# Tuning an antibody Fv against an AsnC/Lrp ligand-binding domain

The target is a bacterial protein containing the ligand-binding domain of an AsnC/Lrp transcription regulator. The site spans two helices, their adjoining loops and a neighboring strand.

Target sequence: MAVTAWVLVQTEIGHARAVADAIAAADYDRVRVLCADTVTGPHDIIARFEGDDLDAISSAVENVVSNVGGVQNTVTCLSMWVG

Starting Fv: VH: QVQLVQSGAEVKKPGASVKVSCKASGYTFTEYKMSWVRQAPGQGLEWMGVITPRGSTVYAQKLQGRVTMTTDTSTSTAYMELRSLRSDDTAVYYCARNEKGALNVWGQGTTVTVSS VL: DIQMTQSPSSLSASVGDRVTITCRASEDIDKRLSWYQQKPGKAPKLLIYAASTLQTGVPSRFSGSGSGTDFTLTISSLQPEDFATYYCQQGGYIFTFGQGTKLEIK

Computed backbone of the complex, before any changes:
């Protein structure tokens, strides 16, 4: 049963493009990145993930996304109505 | 059959640049990332970086500022350019297709020799 | 900047021997570990990915195990064509290779 999530990322000033590139280029276990876009607003990046389950999404954020140089924090938003 | 075919050997002087091509066939080029890996004579494998189908790149820290990776999707070809060449850049350069955290298809290698 | 350390750096063995090569990561990489074989003058060849999944077309005498930081490649009965250099590789957003293990005929 697939889970879709949006991960909102704040980066160090001037690092948004590089961090977005790294998020898009990484390899994840049981998760794939659908997009990683730089955005305006209180967060610098919105990335969309599709994972096997919640644990897969949580592991991808904790073990891969959070370890990208220039990442300051993340917020994970799960989709409530998956269509 | 899935295949990566690289451009031929190059001899360069220090300070020059080299651009190696990697033509892909037998698969949908835009579905897979491409890594570049080099190997100096008698040495191990050194990952240089990766380019995604959408053009995002991540380079090894050691090479940041000297390397540029690009693709041309109309010809299914990846390129790696290394600038400001030094003698310790002498190596065999490989392109390799990424899949599931591994490099499952490799080009034949391109020997680049940097000598004065 | 995850470092991968292989042991041993070189190994002499005879046809028919059981061979093990180990790989240690400087931090937990879960199962994001691959093994490659390289013969002189040739490109590397993927043997195992995801720590233990055998790549299509690779003989079943090759196996991989481990998770976290410690990983093992095993060749159950060494054949003449297995004399080569072996590399492990971790696969996050950057890839890191081990320094290699050269397997030579005794």
């Amino acid at each position: 049963m697939a889970v879709t999530a949006w991960v909102l990322v704040q980066t160090e000033i001037g690092h948004a493009r590089a961090v977005a590139d790294a998020i898009a280029a990484a390899d994840y276990d049981r998760v794939r990145v659908l997009c990683a876009d730089t955005v305006t607003g209180p967060h610098d990046i919105i990335a969309r993930f599709e994972g096997d389950d919640l644990d897969a999404i949580s592991s991808a954020v904790e073990n891969v996304v959070s370890n990208v140089g220039g990442v300051q924090n993340t917020v994970t938003c799960l989709s409530m109505w998956v269509g | 059959q899935v295949q990566l075919v690289q451009s031929g050997a190059e001899v360069k002087k220090p300070g020059a640049s080299v651009k190696v091509s990697c033509k892909a066939s037998g698969y949908t080029f835009t579905e897979y990332k491409m890594s570049w890996v080099r190997q100096a004579p008698g040495q191990g494998l050194e990952w240089m970086g990766v380019i995604t189908p959408r053009g995002s790149t991540v380079y090894a820290q050691k090479l940041q500022g000297r390397v540029t990776m690009t693709t041309d999707t109309s010809t299914s070809t990846a390129y790696m350019e290394l600038r400001s060449l030094r003698s310790d850049d002498t190596a065999v350069y490989y392109c390799a297709r990424n899949e599931k955290g591994a490099l499952n298809v490799w080009g034949q290698g391109t020997t680049v020799t940097v000598s004065s | 900047d995850i470092q991968m350390t292989q042991s041993p750096s070189s190994l002499s063995a005879s046809v028919g021997d059981r061979v093990t090569i180990t790989c240690r990561a400087s931090e937990d990489i879960d199962k994001r570990l691959s093994w490659y074989q390289q013969k002189p003058g040739k490109a590397p060849k993927l043997l195992i990915y995801a720590a233990s999944t055998l790549q299509t077309g690779v003989p079943s005498r090759f196996s991989g195990s481990g998770s976290g930081t410690d990983f093992t490649l095993t060749i159950s009965s060494l054949q003449p064509e297995d004399f080569a250099t072996y590399y492990c590789q971790q696969g996050g957003y950057i890839f890191t290779f081990g320094q290699g293990t050269k397997l030579e005929i005794k």

All structures and binding outcomes here are computer predictions rather than measurements. H: and L: mark the antibody's heavy and light chains, unprefixed residues belong to the target, and numbering is sequential along each chain.

At the start, H:K33 forms a salt bridge with D27 and hydrogen-bonds to the backbone of A25 and A26. H:T52, H:V58 and L:Y93 cover the alanine-rich stretch from A22 to A26, while H:R54 pairs with D37.

## L:G91F

By the model's reckoning, this mutant binds about as well as the starting design, which remains the baseline. In CDR-L3, phenylalanine rests against D27, which glycine only grazed. L:R32 gains contact with V64 while L:Y93 loses A26, so the effects may cancel.

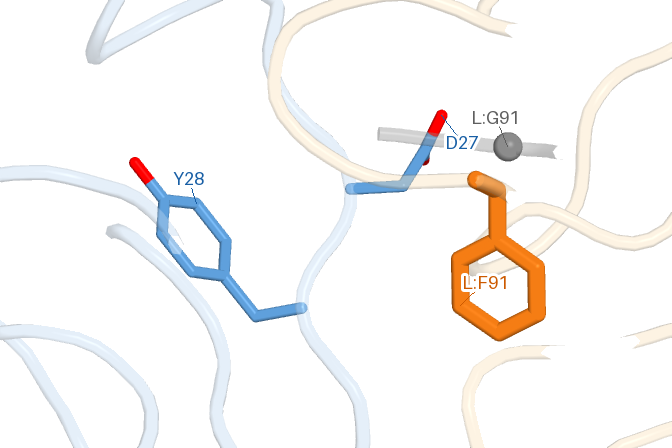
L:G91F near D27 and Y28, with the old side chain gray, the new one orange and target residues blue. In every panel, a dashed line is a polar contact in that particular model; only those that persist from model to model count as bonds in the text.

## H:N104D/L:G92F

With these changes, predicted binding is greatly improved, and both enter the baseline. L:F92 keeps glycine's backbone hydrogen bond to D27 and adds a ring against V64 and N67. L:Y93 also reaches A25 and the G69 backbone. Position H:104 in CDR-H3 makes no lasting contact either way. Burial of the new ring is the likelier explanation, but the pair does not isolate it.

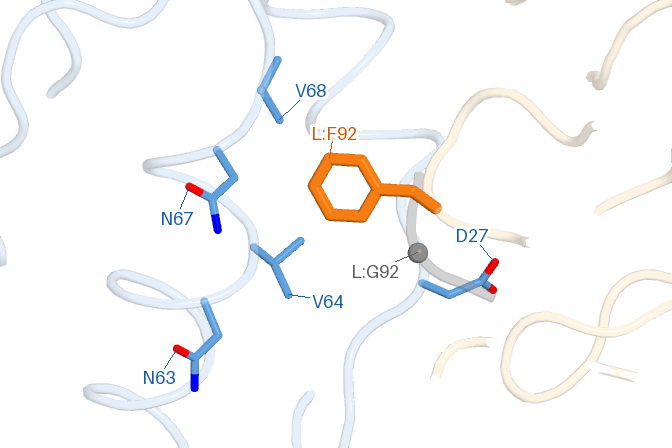
L:G92F with D27, V64 and N67.

## H:S56A/L:Y93K

Under these changes, the interface is expected to become much weaker, so neither is kept. In the baseline, H:S56 in CDR-H2 touches D21, and L:Y93 lies across A22, A25, A26 and V68. The mutant cannot be placed reliably. Lysine seems poorly suited to that nonpolar patch, though losing the serine may contribute.

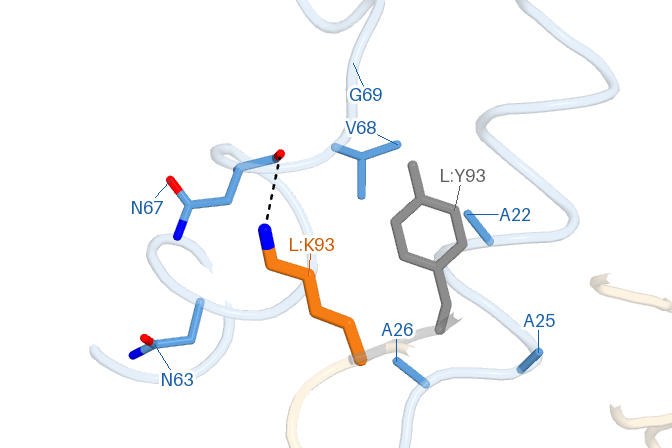
L:Y93K with A22, A25, A26 and V68.

## H:G101K/L:Y93F

The computed call is far worse, and the baseline stands. H:G101 in CDR-H3 originally skims D27, and the mutant has no dependable binding geometry. Lysine might crowd the loop despite its complementary charge. Phenylalanine also lacks the hydroxyl that probably links L:Y93 to the G69 backbone. Either change could be responsible.

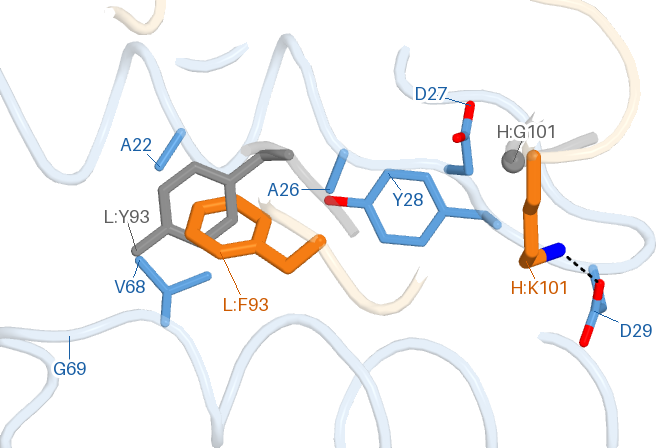
L:Y93F and H:G101K with A22, A26, D27, V68 and G69.

## H:N98R

Modelled engagement of the target intensifies, and H:R98 joins the baseline. Asparagine at this CDR-H3 position had no stable contact. The longer arginine lies against D27, forms a salt bridge with it and hydrogen-bonds to the A25 backbone. These gains apparently outweigh the loss of the backbone bond between L:F92 and D27.

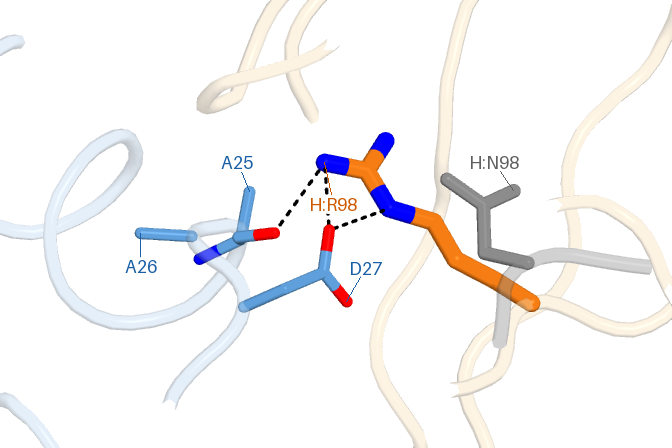
H:N98R with A25, A26 and D27.

## H:V58I

The model rates this mutant about as good a binder as the baseline, so valine stays. Both side chains touch D21 and A25 from CDR-H2. Isoleucine adds A22, but H:S56 loses contact with D21, which looks like an even trade.

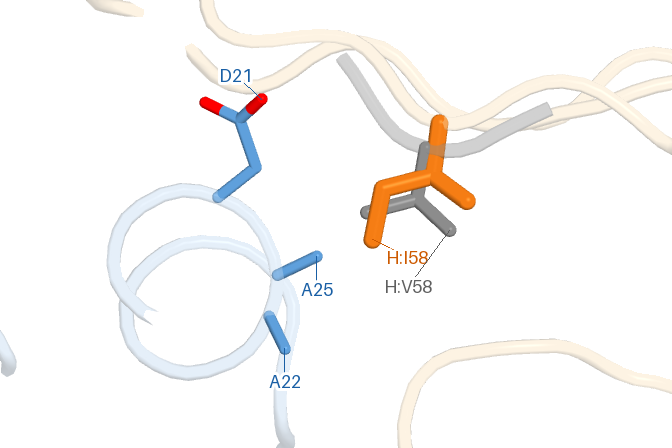
H:V58I with D21, A22 and A25.

## L:F92R

With arginine here, binding is predicted to be compromised, and the change is dropped. Phenylalanine sits against A26, V64 and N67, whereas arginine only brushes A26, D27 and N67. L:Y93 loses A25 as well. A flexible, charged side chain seems a poor substitute for a flat ring on this partly nonpolar surface.

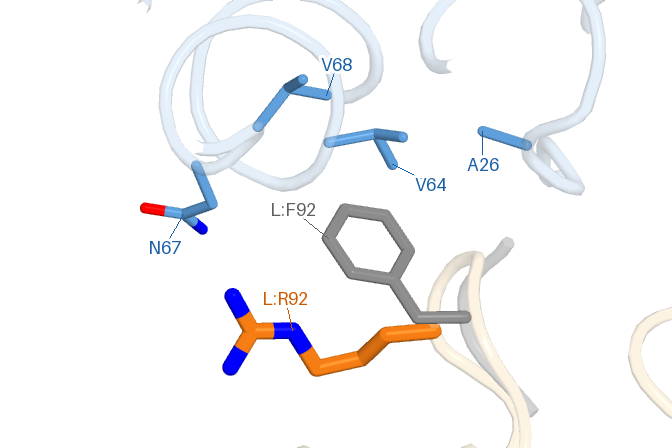
L:F92R with A26, V64, N67 and V68.

## H:K33W

Under H:K33W, the computed interface becomes far weaker, so lysine is retained in CDR-H1. No trustworthy complex emerges for the mutant. Tryptophan cannot replace the salt bridge to D27, and its rigid bulk is unlikely to reproduce lysine's hydrogen bonds to the A25 and A26 backbone.

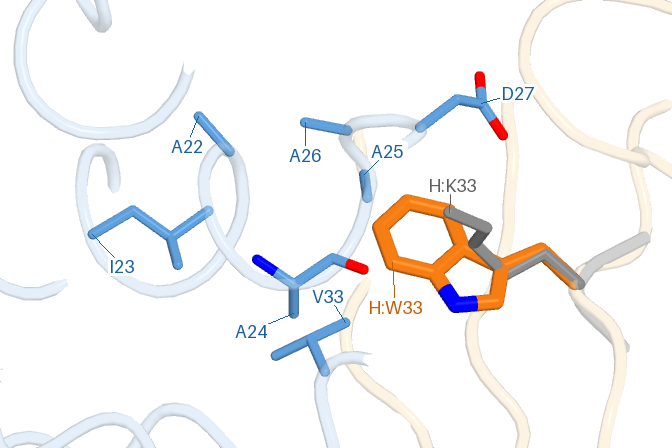
H:K33W laid onto the earlier design's pose, with A24, A25, A26 and D27.

## H:R98K/L:Y93R

The prediction for this pair is far worse, and neither change carries forward. H:K98 keeps the A25 hydrogen bond and still touches D27, but loses the salt bridge. L:R93 bonds to the backbone of A22 and V64 while giving up tyrosine's contacts with A25 and V68. Neighbors shift too, with L:F92 leaving N67. The new polar contacts apparently fail to repay the losses, though the cost cannot be assigned to either change alone.

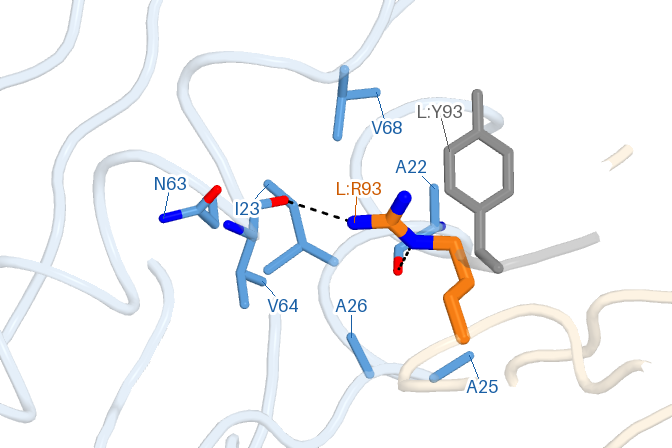
L:Y93R with A22, A25, A26, V64 and V68.

## H:V50H

Predicted engagement wanes sharply, leaving the baseline unchanged. This CDR-H2 valine only grazes A25, and the histidine mutant has no reliable placement. Lost contact explains little here, but a larger, polar ring may disturb neighboring antibody side chains.

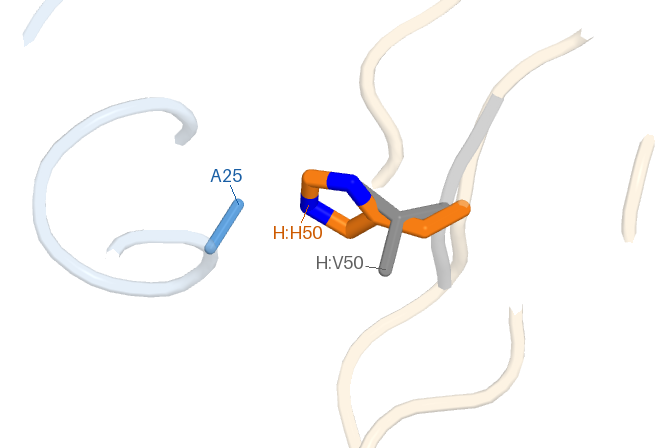
H:V50H laid onto the earlier design's pose, with A25.

## H:A102G

By the model's estimate, this mutant is a stronger binder, and it becomes the baseline. Neither residue at this CDR-H3 position holds a target contact. The gains appear at L:F92, which recovers its backbone bond to D27 and adds Y28 and N63. Removing the methyl group may give the loops room or flexibility to settle.

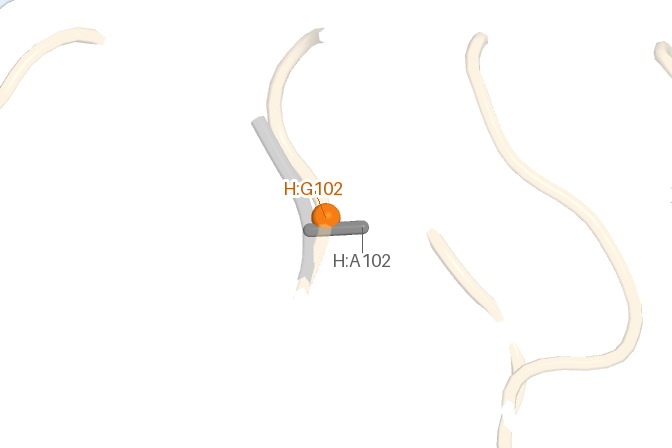
H:A102G, with no target residue close enough to draw.

## H:R98N/L:F92P

With both changes, binding is expected to suffer badly, so both are discarded. H:N98 gives up the D27 salt bridge and the A25 hydrogen bond. L:P92 retains only A26 and has no backbone NH to donate. New hydrogen bonds from the H:E31 backbone to target R32 and from H:S56 to D21 seem unable to compensate.

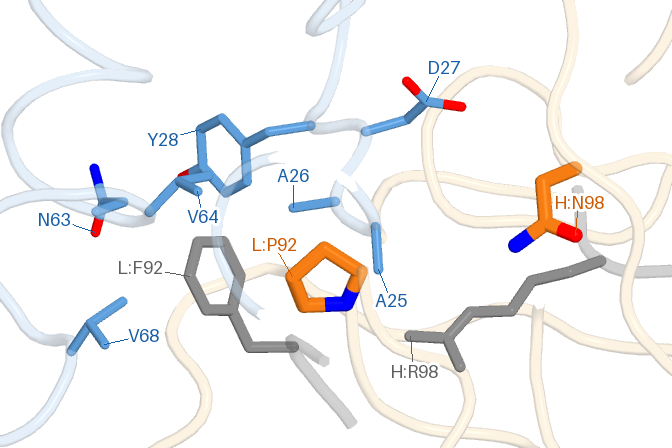
L:F92P and H:R98N with A25, A26, D27, Y28 and V64.

## L:Y93D

Under L:Y93D, the modelled interface becomes much weaker, and tyrosine stays. Aspartate keeps A26 but loses A22, A25 and V68, and H:R98 loses its bond to A25. Hydrogen bonds do form elsewhere, to D21 and D27. This single change supports the inference that the nonpolar patch favors a large, uncharged partner.

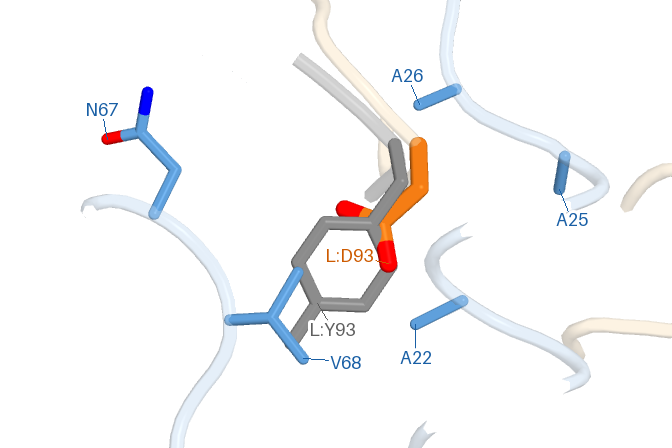
L:Y93D with A22, A25, A26 and V68.

## H:V50I

The model's call is worse, so valine remains. Isoleucine makes the same glancing contact with A25, while H:K33 and H:S56 gain hydrogen bonds to the A24 backbone and D21, respectively. The contacts do not explain the decline. Together with the histidine result, it suggests limited room here.

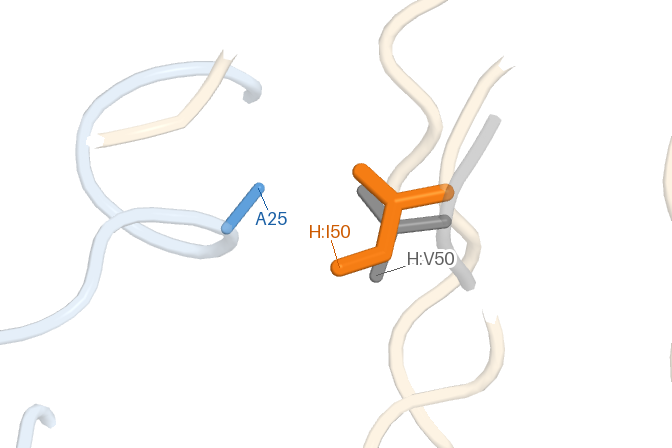
H:V50I beside A25.

## H:R54N

Computed engagement persists essentially unchanged, and the baseline keeps arginine. Asparagine at this CDR-H2 position loses both the C35 contact and the D37 salt bridge, and H:S56 comes away from D21. The bridge may be worth little because it lies at the rim, where water competes for both charges.

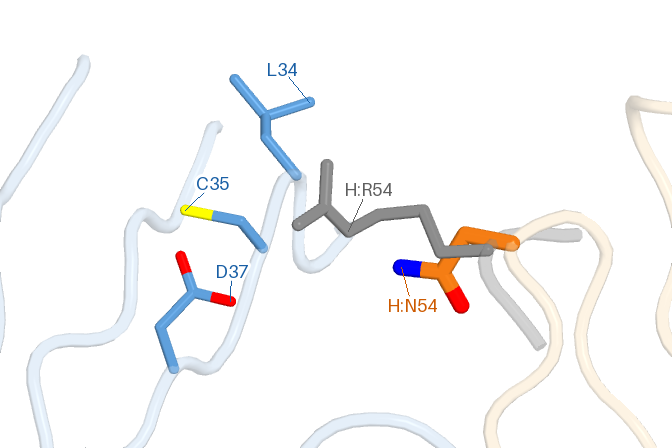
H:R54N with L34, C35 and D37.

## L:R32T

The model judges this mutant a far weaker binder, and it is set aside. The CDR-L1 arginine only skims N63 and N67. Threonine contacts Y28, and L:D30 gains a hydrogen bond to that residue, but L:F92 loses A26. These shifts hardly explain so large a drop. Perhaps arginine helps position the L:F92 ring.

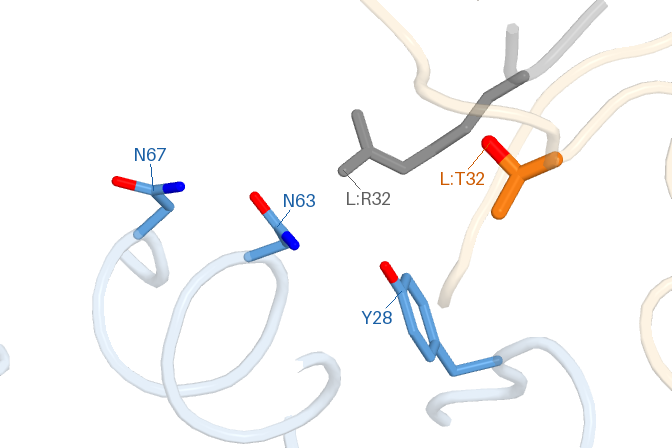
L:R32T with Y28, N63 and N67.

## H:R54V/H:G101A

With this pair, predicted binding is impaired, and neither change is adopted. H:V54 loses C35 and D37 and just reaches L34. H:A101 presses against D27, while H:R98 loses its close packing there. Since H:R54N is tolerated, crowding by the alanine is a reasonable suspicion, although valine could carry its own cost.

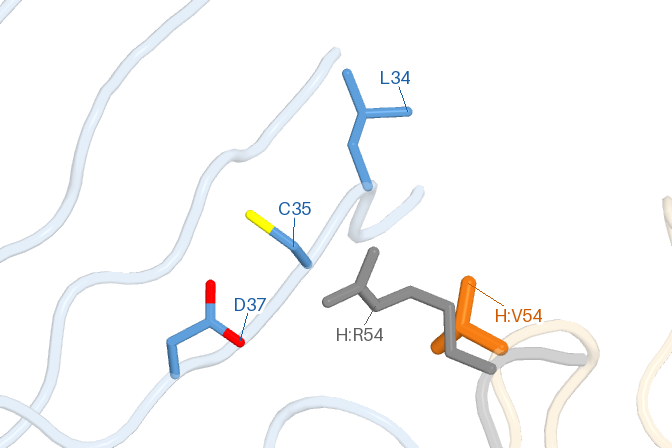
H:R54V with L34, C35 and D37.

## H:N98R/H:A102G/H:N104D/L:G92F

The best design overall carries these four changes. It is predicted to bind far better than the start, with a confidently modelled interface.

Final Fv: VH: QVQLVQSGAEVKKPGASVKVSCKASGYTFTEYKMSWVRQAPGQGLEWMGVITPRGSTVYAQKLQGRVTMTTDTSTSTAYMELRSLRSDDTAVYYCARREKGGLDVWGQGTTVTVSS VL: DIQMTQSPSSLSASVGDRVTITCRASEDIDKRLSWYQQKPGKAPKLLIYAASTLQTGVPSRFSGSGSGTDFTLTISSLQPEDFATYYCQQGFYIFTFGQGTKLEIK

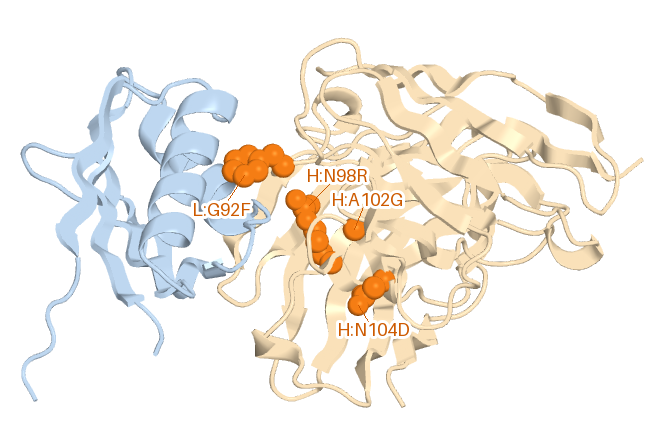
The final complex, with the target pale blue, the binder pale orange and side chains that differ from the start as orange spheres.

## What this target wants

The predictions favor positive side chains that reach both D27 and the nearby backbone, namely lysine at H:33 and arginine at H:98. Beside them, they favor aromatic rings, with phenylalanine at L:92 against A26, Y28, N63, V64 and N67, and tyrosine at L:93 over A22, A25, A26 and V68.

Supporting positions matter despite making little direct contact. The model prefers valine at H:50, arginine at L:32, and glycine at H:102 and possibly H:101. It is more forgiving at the edge, accepting asparagine at H:54 or isoleucine at H:58.

The predictions argue against charged residues at L:92 or L:93, extra bulk at H:50, and changes that sacrifice the salt bridges to D27.